# A nanobody against a Bacillaceae DUF3889 protein

Our target was a DUF3889 domain-containing protein from Bacillaceae. The site on it combined one side of a helix with neighbouring strands and a stretch of loop, offering a mix of hydrophobic, aromatic and charged side chains.

Target sequence: MSCFLIAGILAGIAEPRLVYSAHQQEPAYAKWSRIAIQEVKRKYPDAKLLDYKHIGREKVDAELAAEKFKLWVRQGSREFGLFVTVEFNEKTQKVKSIHFKESES

Starting nanobody, 118 residues: EVQLVESGGGLVQPGGSLTLSCAASGSISRTGWMAWYRQAPGKKRELVAGIAPDGLAIYADSVKGRFTISRDNAKNSVYLQMNSLRAEDTAVYYCAVRRPFGPGLQHWGQGTLVTVSS

Nobody measured binding here; every structure and outcome came from a computational prediction. Residues are numbered sequentially along each chain, without an antibody numbering scheme. Each variant was made from the best design so far, which I'll call the parent, and compared with it.

At the start, the binder's CDR1 laid Trp33 against target Leu49, Leu50 and Asp51. In CDR2, Ala52, Asp54 and Leu56 gathered around target Tyr52. From CDR3, Arg98 paired with target Glu79, while Phe101 and Pro103 met target Trp72.

## The CDR loops against the strands

Let's begin with W33R, which scored far below the parent. Tryptophan had covered target Leu49 through Asp51, but with arginine the binder could not be placed reliably. Although target Asp51 offered an opposite charge, arginine was probably a poor replacement for hydrophobic surface beside the leucines.

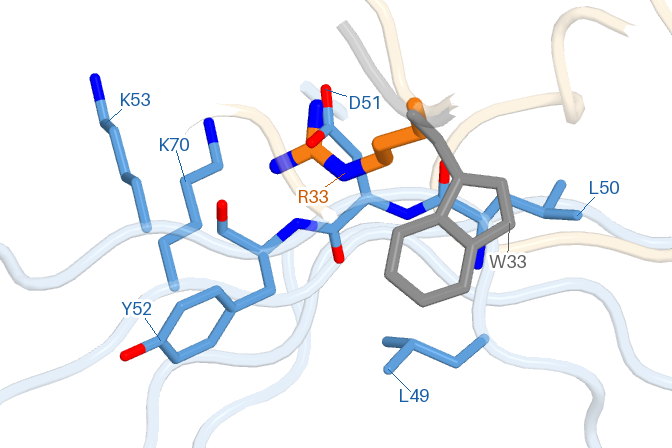
W33R overlaid on the parent's pose near target Leu49 to Lys53, with the old side chain gray, the new one orange and target residues blue. In every panel, a dashed line is a polar contact in that particular model; the text counts only contacts that most of the models share.

The pair D54M and R98Y was predicted to be strongly deleterious. Binder Asp54 had hydrogen-bonded to target Tyr29 and Tyr52, and binder Arg98 had formed a salt bridge with target Glu79. Both charged groups disappeared, and no dependable binding mode remained. We cannot divide the blame from this variant.

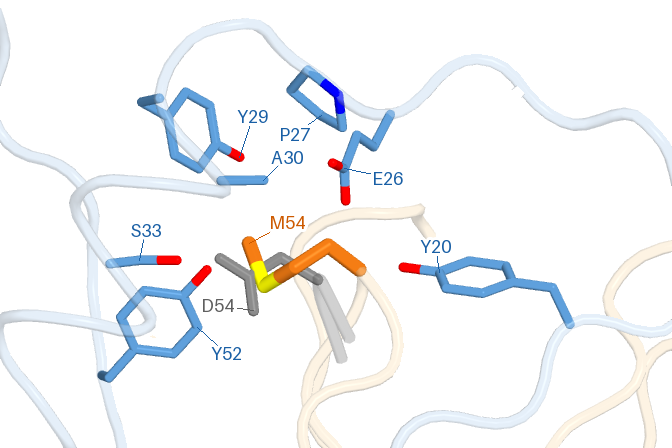
D54M among target Pro27, Tyr29, Ala30, Ser33 and Tyr52.

With R98I alone, predicted affinity was far lower. The arginine had rested against target Leu50 and reached Glu79, despite lying near the like charge of target Arg74. Isoleucine left the docking uncertain, suggesting that a short hydrophobic side chain could not replace arginine's reach and charge. The starting design remained the parent.

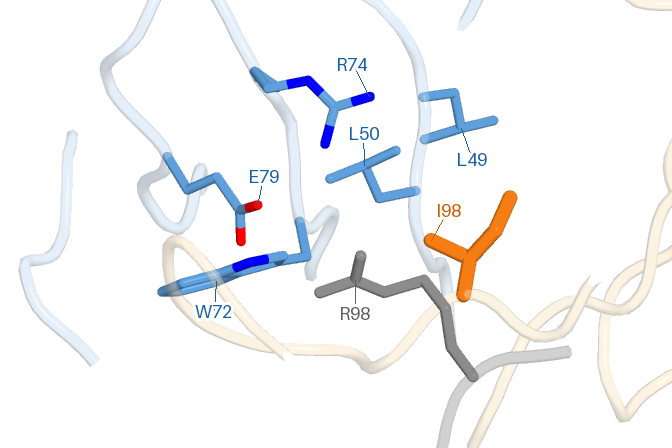
R98I overlaid on the parent's pose, beside target Leu50, Trp72, Arg74 and Glu79.

## CDR2 and the helix

L56I scored above the parent and was carried forward. Leucine had contacted only target Tyr52; isoleucine kept that contact and added target Pro27, Ala30 and Ser33. The binder shifted, bringing its Ile58 against target Ile37. These two side chains are isomers, so the gain plausibly came from shape, with a branch nearer the backbone fitting better beside the small helix residues.

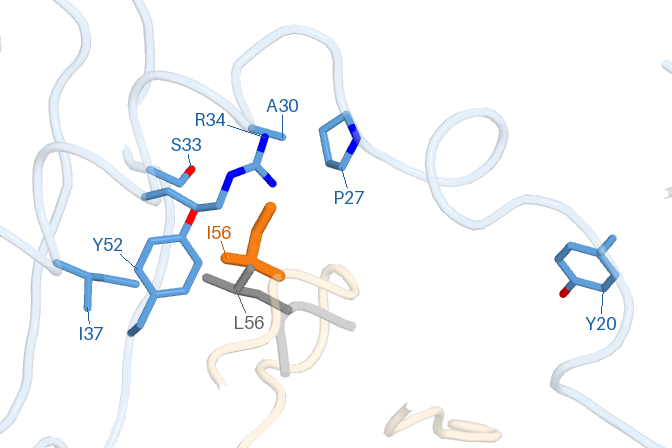
L56I beside target Pro27, Ala30, Ser33, Ile37 and Tyr52.

Nearby, I58M was expected to hurt. Isoleucine had touched target Ile37 and Leu49, and methionine retained both while extending to Lys41. Notice that the extra contact brought no benefit. Perhaps the flexible methionine fitted less snugly than the compact isoleucine.

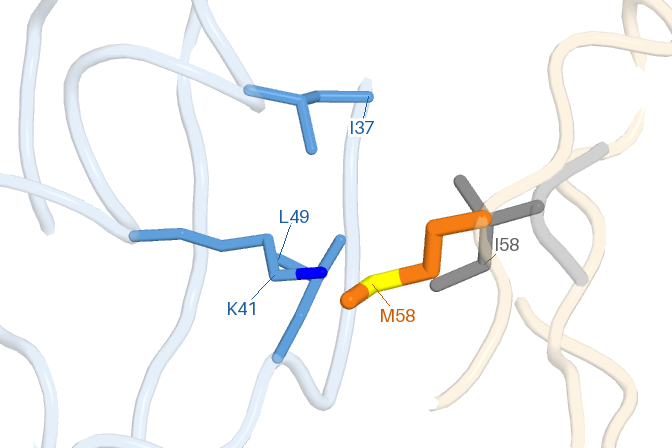
I58M facing target Ile37, Lys41 and Leu49.

## CDR3 around target Asp51 and Trp72

G102W lowered predicted affinity. Glycine had only grazed target Asp51 and Trp72, and the much larger tryptophan merely brushed Trp72 and Glu79. Binder Gly104 gained a backbone hydrogen bond to target Glu79, but the new ring apparently found too little surface to bury.

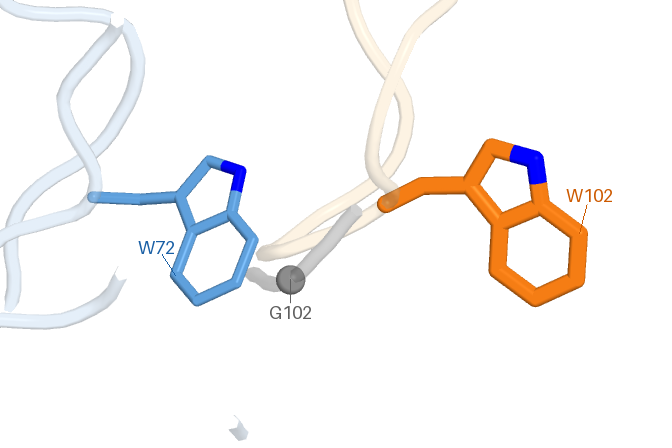
G102W next to target Trp72.

Together, R98I and G104H scored far below the parent. Binder Gly104 had made no lasting target contact, whereas Arg98 had supplied a salt bridge, and the variant had no well-defined placement. R98I had already been damaging alone in an earlier parent, so it could account for this result, leaving the histidine's effect unknown.

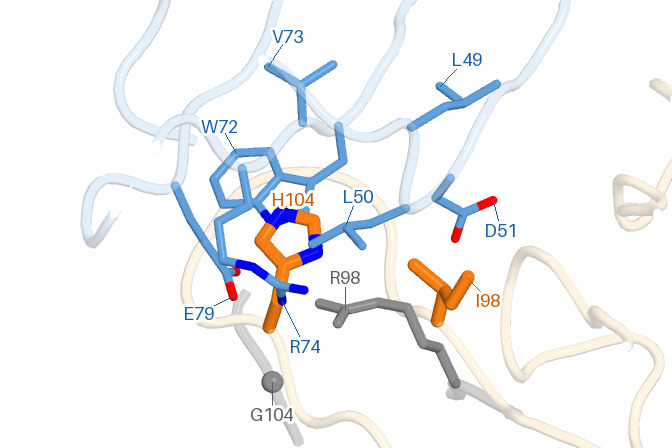
R98I and G104H overlaid on the parent's pose, near target Leu50, Asp51, Trp72, Arg74 and Glu79.

R98M with P103M was expected to hurt badly. The parent's arginine had engaged target Leu50 and Glu79, and its proline had leaned against target Trp72; with the methionines, the complex could not be modelled with confidence. Losing the charge was again a plausible cause, though the proline substitution may have contributed.

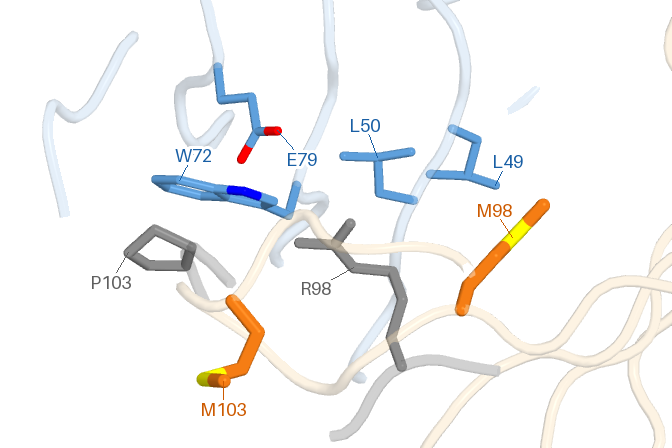
R98M and P103M with target Leu49, Leu50, Trp72 and Glu79.

P100G was predicted to be beneficial, and this variant became the parent. Both proline and glycine only skimmed target Asp51, and the gains appeared elsewhere. Binder Trp33 added a backbone hydrogen bond to target Asp51 and a contact with Tyr52, while binder Arg98 settled against target Asp51. Removing proline's backbone constraint may have let the loops seat more closely.

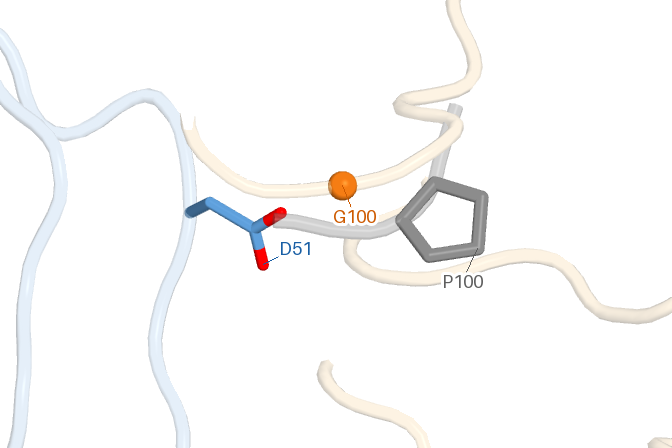
P100G beside target Asp51.

## CDR1 and CDR2 between helix and strand

Predicted affinity was higher with W33L, which was kept. Leucine preserved the contacts with target Leu50 and Asp51, including the backbone hydrogen bond, but gave up Leu49 and Tyr52. Those contacts don't explain the gain. Set beside W33R, the result suggested that a smaller hydrophobic residue suited this spot better than a long, charged one.

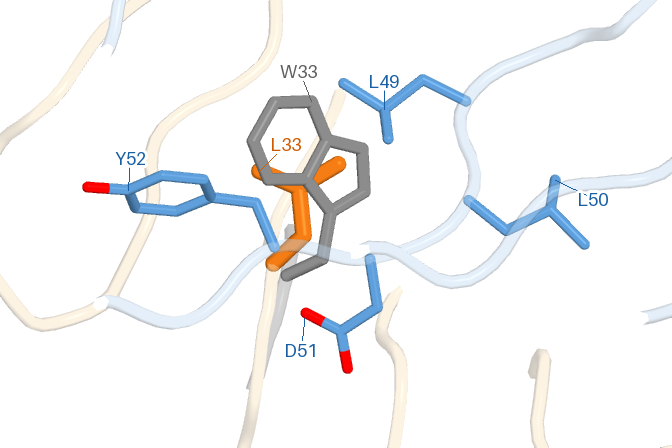
W33L against target Leu49, Leu50, Asp51 and Tyr52.

I58F scored below the parent and was set aside. Phenylalanine met the same target residues as isoleucine, Ile37 and Leu49. It added bulk without finding a new partner, and may have fitted awkwardly in this pose.

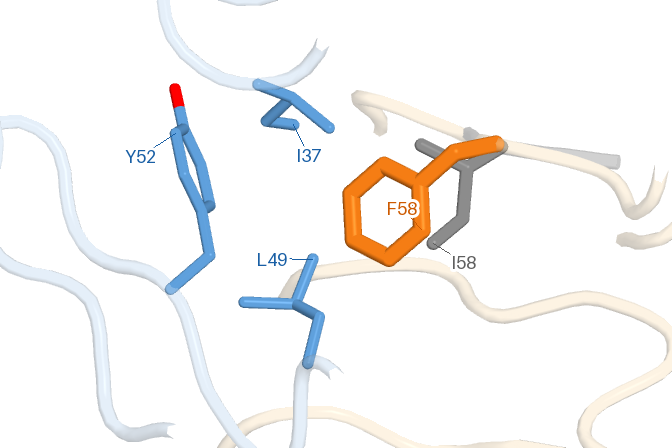
I58F near target Ile37, Leu49 and Tyr52.

I58F combined with R99L scored above the parent, and both substitutions were carried forward. The binder moved, and its Phe58 lay against target Leu49 and Leu50, away from Ile37. Framework Leu47 also reached target Leu50, binder Tyr59 made a backbone hydrogen bond to target Lys41, and binder Arg98 formed a salt bridge with target Asp51. In exchange, binder Leu33 and Arg98 left target Leu50, and Leu33 lost its backbone hydrogen bond.

Here is the interesting part: neither arginine nor leucine at binder position 99 held a steady target contact, yet R99L was all that separated this variant from the previous one. It presumably acted indirectly, perhaps through the shape of CDR3. Whether it would have helped without Phe58 was never tested.

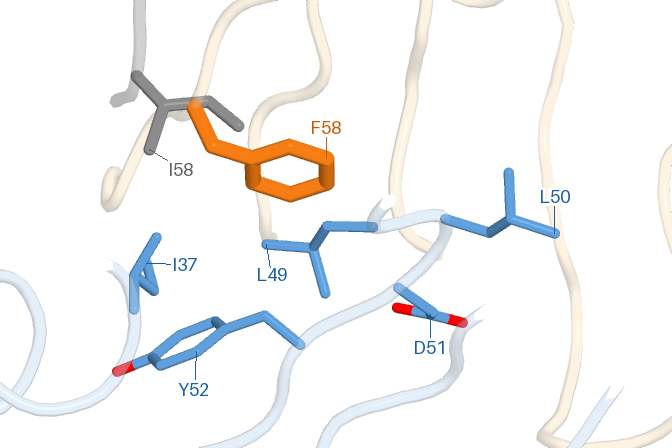
I58F with target Ile37 and Leu49 to Tyr52.

For I56F, predicted affinity was lower. The ring kept isoleucine's contacts with target Ala30, Ser33 and Tyr52, lost Pro27, and reached Arg34 and Ile37. Meanwhile, the hydrogen bond between binder Tyr59 and target Lys41 disappeared. Phenylalanine may have been too large for CDR2 to sit closely against the helix.

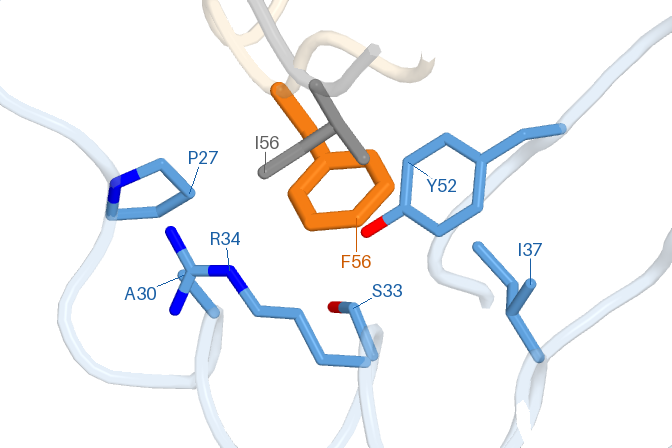
I56F among target Pro27, Ala30, Ser33, Arg34, Ile37 and Tyr52.

## The strand surface and its edges

The combination of L33T and F101L was predicted to be deleterious. Threonine kept leucine's contact with target Asp51 and added a hydrogen bond to it. At binder position 101, leucine still touched target Asp51, Lys53, Lys70 and Trp72, but no longer Tyr52 or Leu71. The reduced coverage may have outweighed the new bond, although neither substitution was tested alone.

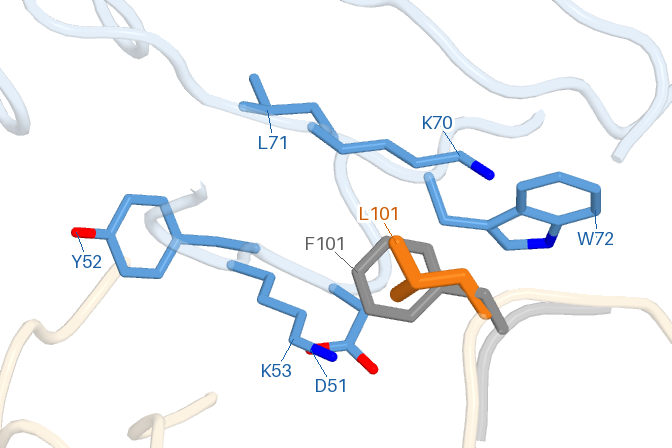
F101L over target Asp51 to Lys53 and Lys70 to Trp72.

F101Y gave a far lower predicted affinity. Phenylalanine had spanned target Asp51 to Lys53 and Lys70 to Trp72, whereas tyrosine made only a glancing contact with Asp51. Binder Asp54 lost its hydrogen bond to target Tyr52, and binder Leu47 and Phe58 left target Leu50, which Leu33 picked up. A buried hydroxyl needs room and a polar partner, and this site probably lacked at least one of them.

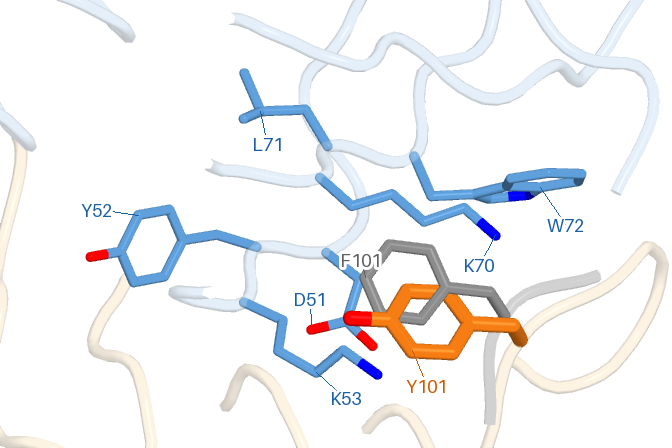
F101Y with target Asp51 to Lys53 and Lys70 to Trp72.

Over in CDR2, Y59P scored far below the parent. Tyrosine's backbone had hydrogen-bonded to target Lys41, but proline held no consistent contact. The pose changed, breaking the salt bridge from binder Arg98 to target Asp51 and taking binder Leu47 and Phe58 off target Leu50. New contacts elsewhere did not compensate. Proline likely distorted the backbone supporting this edge of the interface.

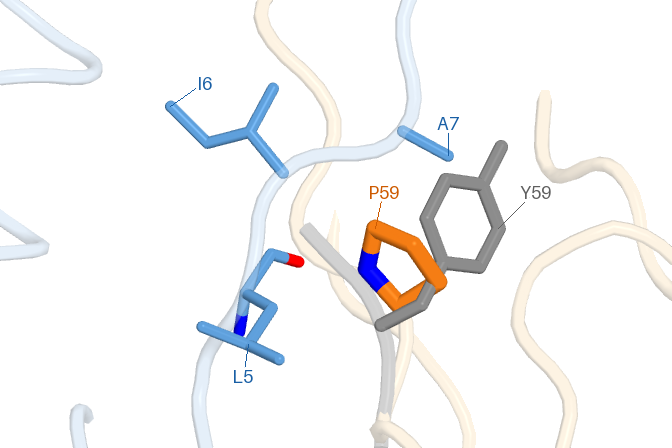
Y59P with the parent overlaid on the variant's pose, showing target Leu5, Ile6 and Ala7.

P103V was predicted to be roughly neutral, so the parent kept its proline. Both residues rested against target Trp72, and binder Phe58 gained a contact with target Tyr52 without evident benefit. Either compact nonpolar side chain seemed adequate.

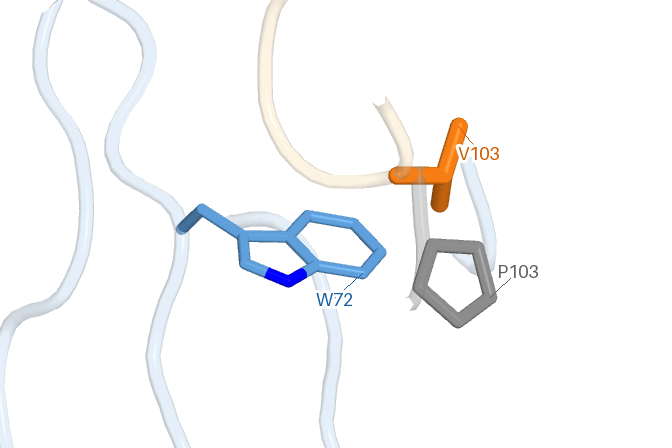
P103V beside target Trp72, with the parent overlaid on the variant's pose.

R98H was expected to hurt severely. Histidine touched target Leu50, Asp51 and Trp72, but lacked arginine's salt bridge to Asp51. The binder shifted and its Arg30 paired with that aspartate instead, while its Asp54 lost the hydrogen bond to target Tyr52 and its Leu47 and Phe58 left target Leu50. Shorter and mostly uncharged, histidine apparently could not hold the parent's arrangement.

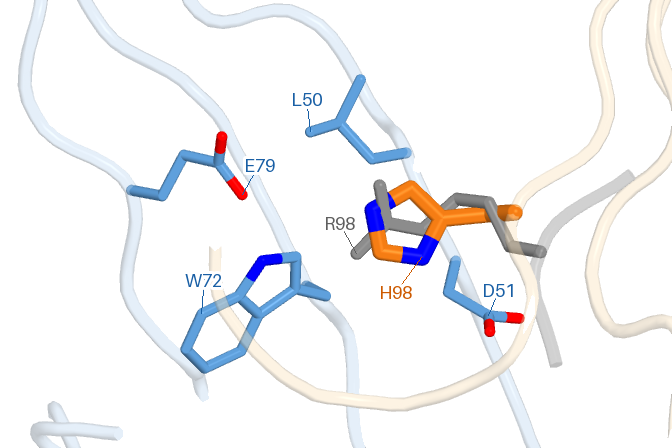
R98H near target Leu50, Asp51, Trp72 and Glu79.

With F101H, predicted affinity was much lower. Histidine retained target Asp51, Lys70 and Trp72 but lost Tyr52, Lys53 and Leu71. In the shifted pose, some earlier interactions returned, including binder Arg98's salt bridge with target Glu79, but the bond from binder Tyr59 to target Lys41 went, as did the contacts of binder Leu47 and Phe58 with target Leu50. A smaller, more polar ring seemed a poor match for this surface.

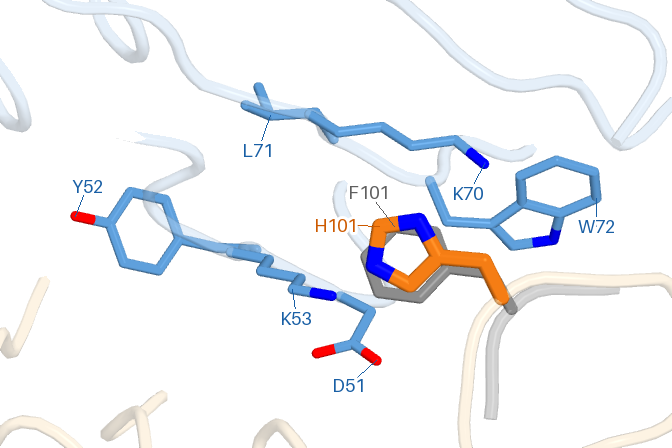
F101H facing target Asp51 to Lys53 and Lys70 to Trp72.

## The whole interface

The best design carried W33L, L56I, I58F, R99L and P100G. It scored far above the starting nanobody, and its interface was predicted with confidence.

Final sequence: EVQLVESGGGLVQPGGSLTLSCAASGSISRTGLMAWYRQAPGKKRELVAGIAPDGIAFYADSVKGRFTISRDNAKNSVYLQMNSLRAEDTAVYYCAVRLGFGPGLQHWGQGTLVTVSS

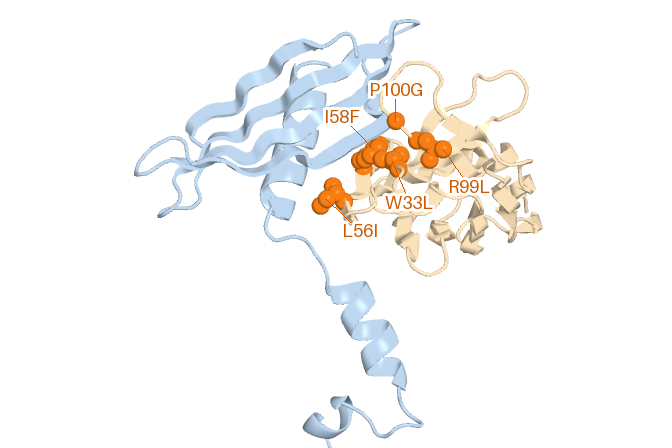
The final complex, with the target pale blue, the binder pale orange and side chains that differ from the start as orange spheres.

So what did this target want from a binder? On the strands, the predictions favored phenylalanine at binder position 101, spanning target Asp51 to Lys53 and Lys70 to Trp72, and arginine at 98, paired with an acidic residue, ultimately target Asp51. Every variant that replaced either scored lower. Leucine was preferred at binder position 33, while proline or valine served at 103.

Toward the helix, the predictions favored a compact, branched isoleucine at binder position 56. Binder Asp54 hydrogen-bonded to target Tyr29 and Tyr52, though it was never changed alone, and target Lys41 was held by the binder's Tyr59 backbone and a salt bridge from framework Asp61. Binder Phe58 covered target Leu49 and Leu50, joined at Leu50 by framework Leu47, but was favored only alongside Leu99. Both Leu99 and Gly100 in CDR3 mattered despite making little or no contact.

The predictions argued against polar rings at binder position 101, loss of arginine at 98, arginine at 33, methionine at 58, proline at 59, and bulky aromatics at 56 or 102. They favored side chains that fitted the whole arrangement over those that simply touched more of the target.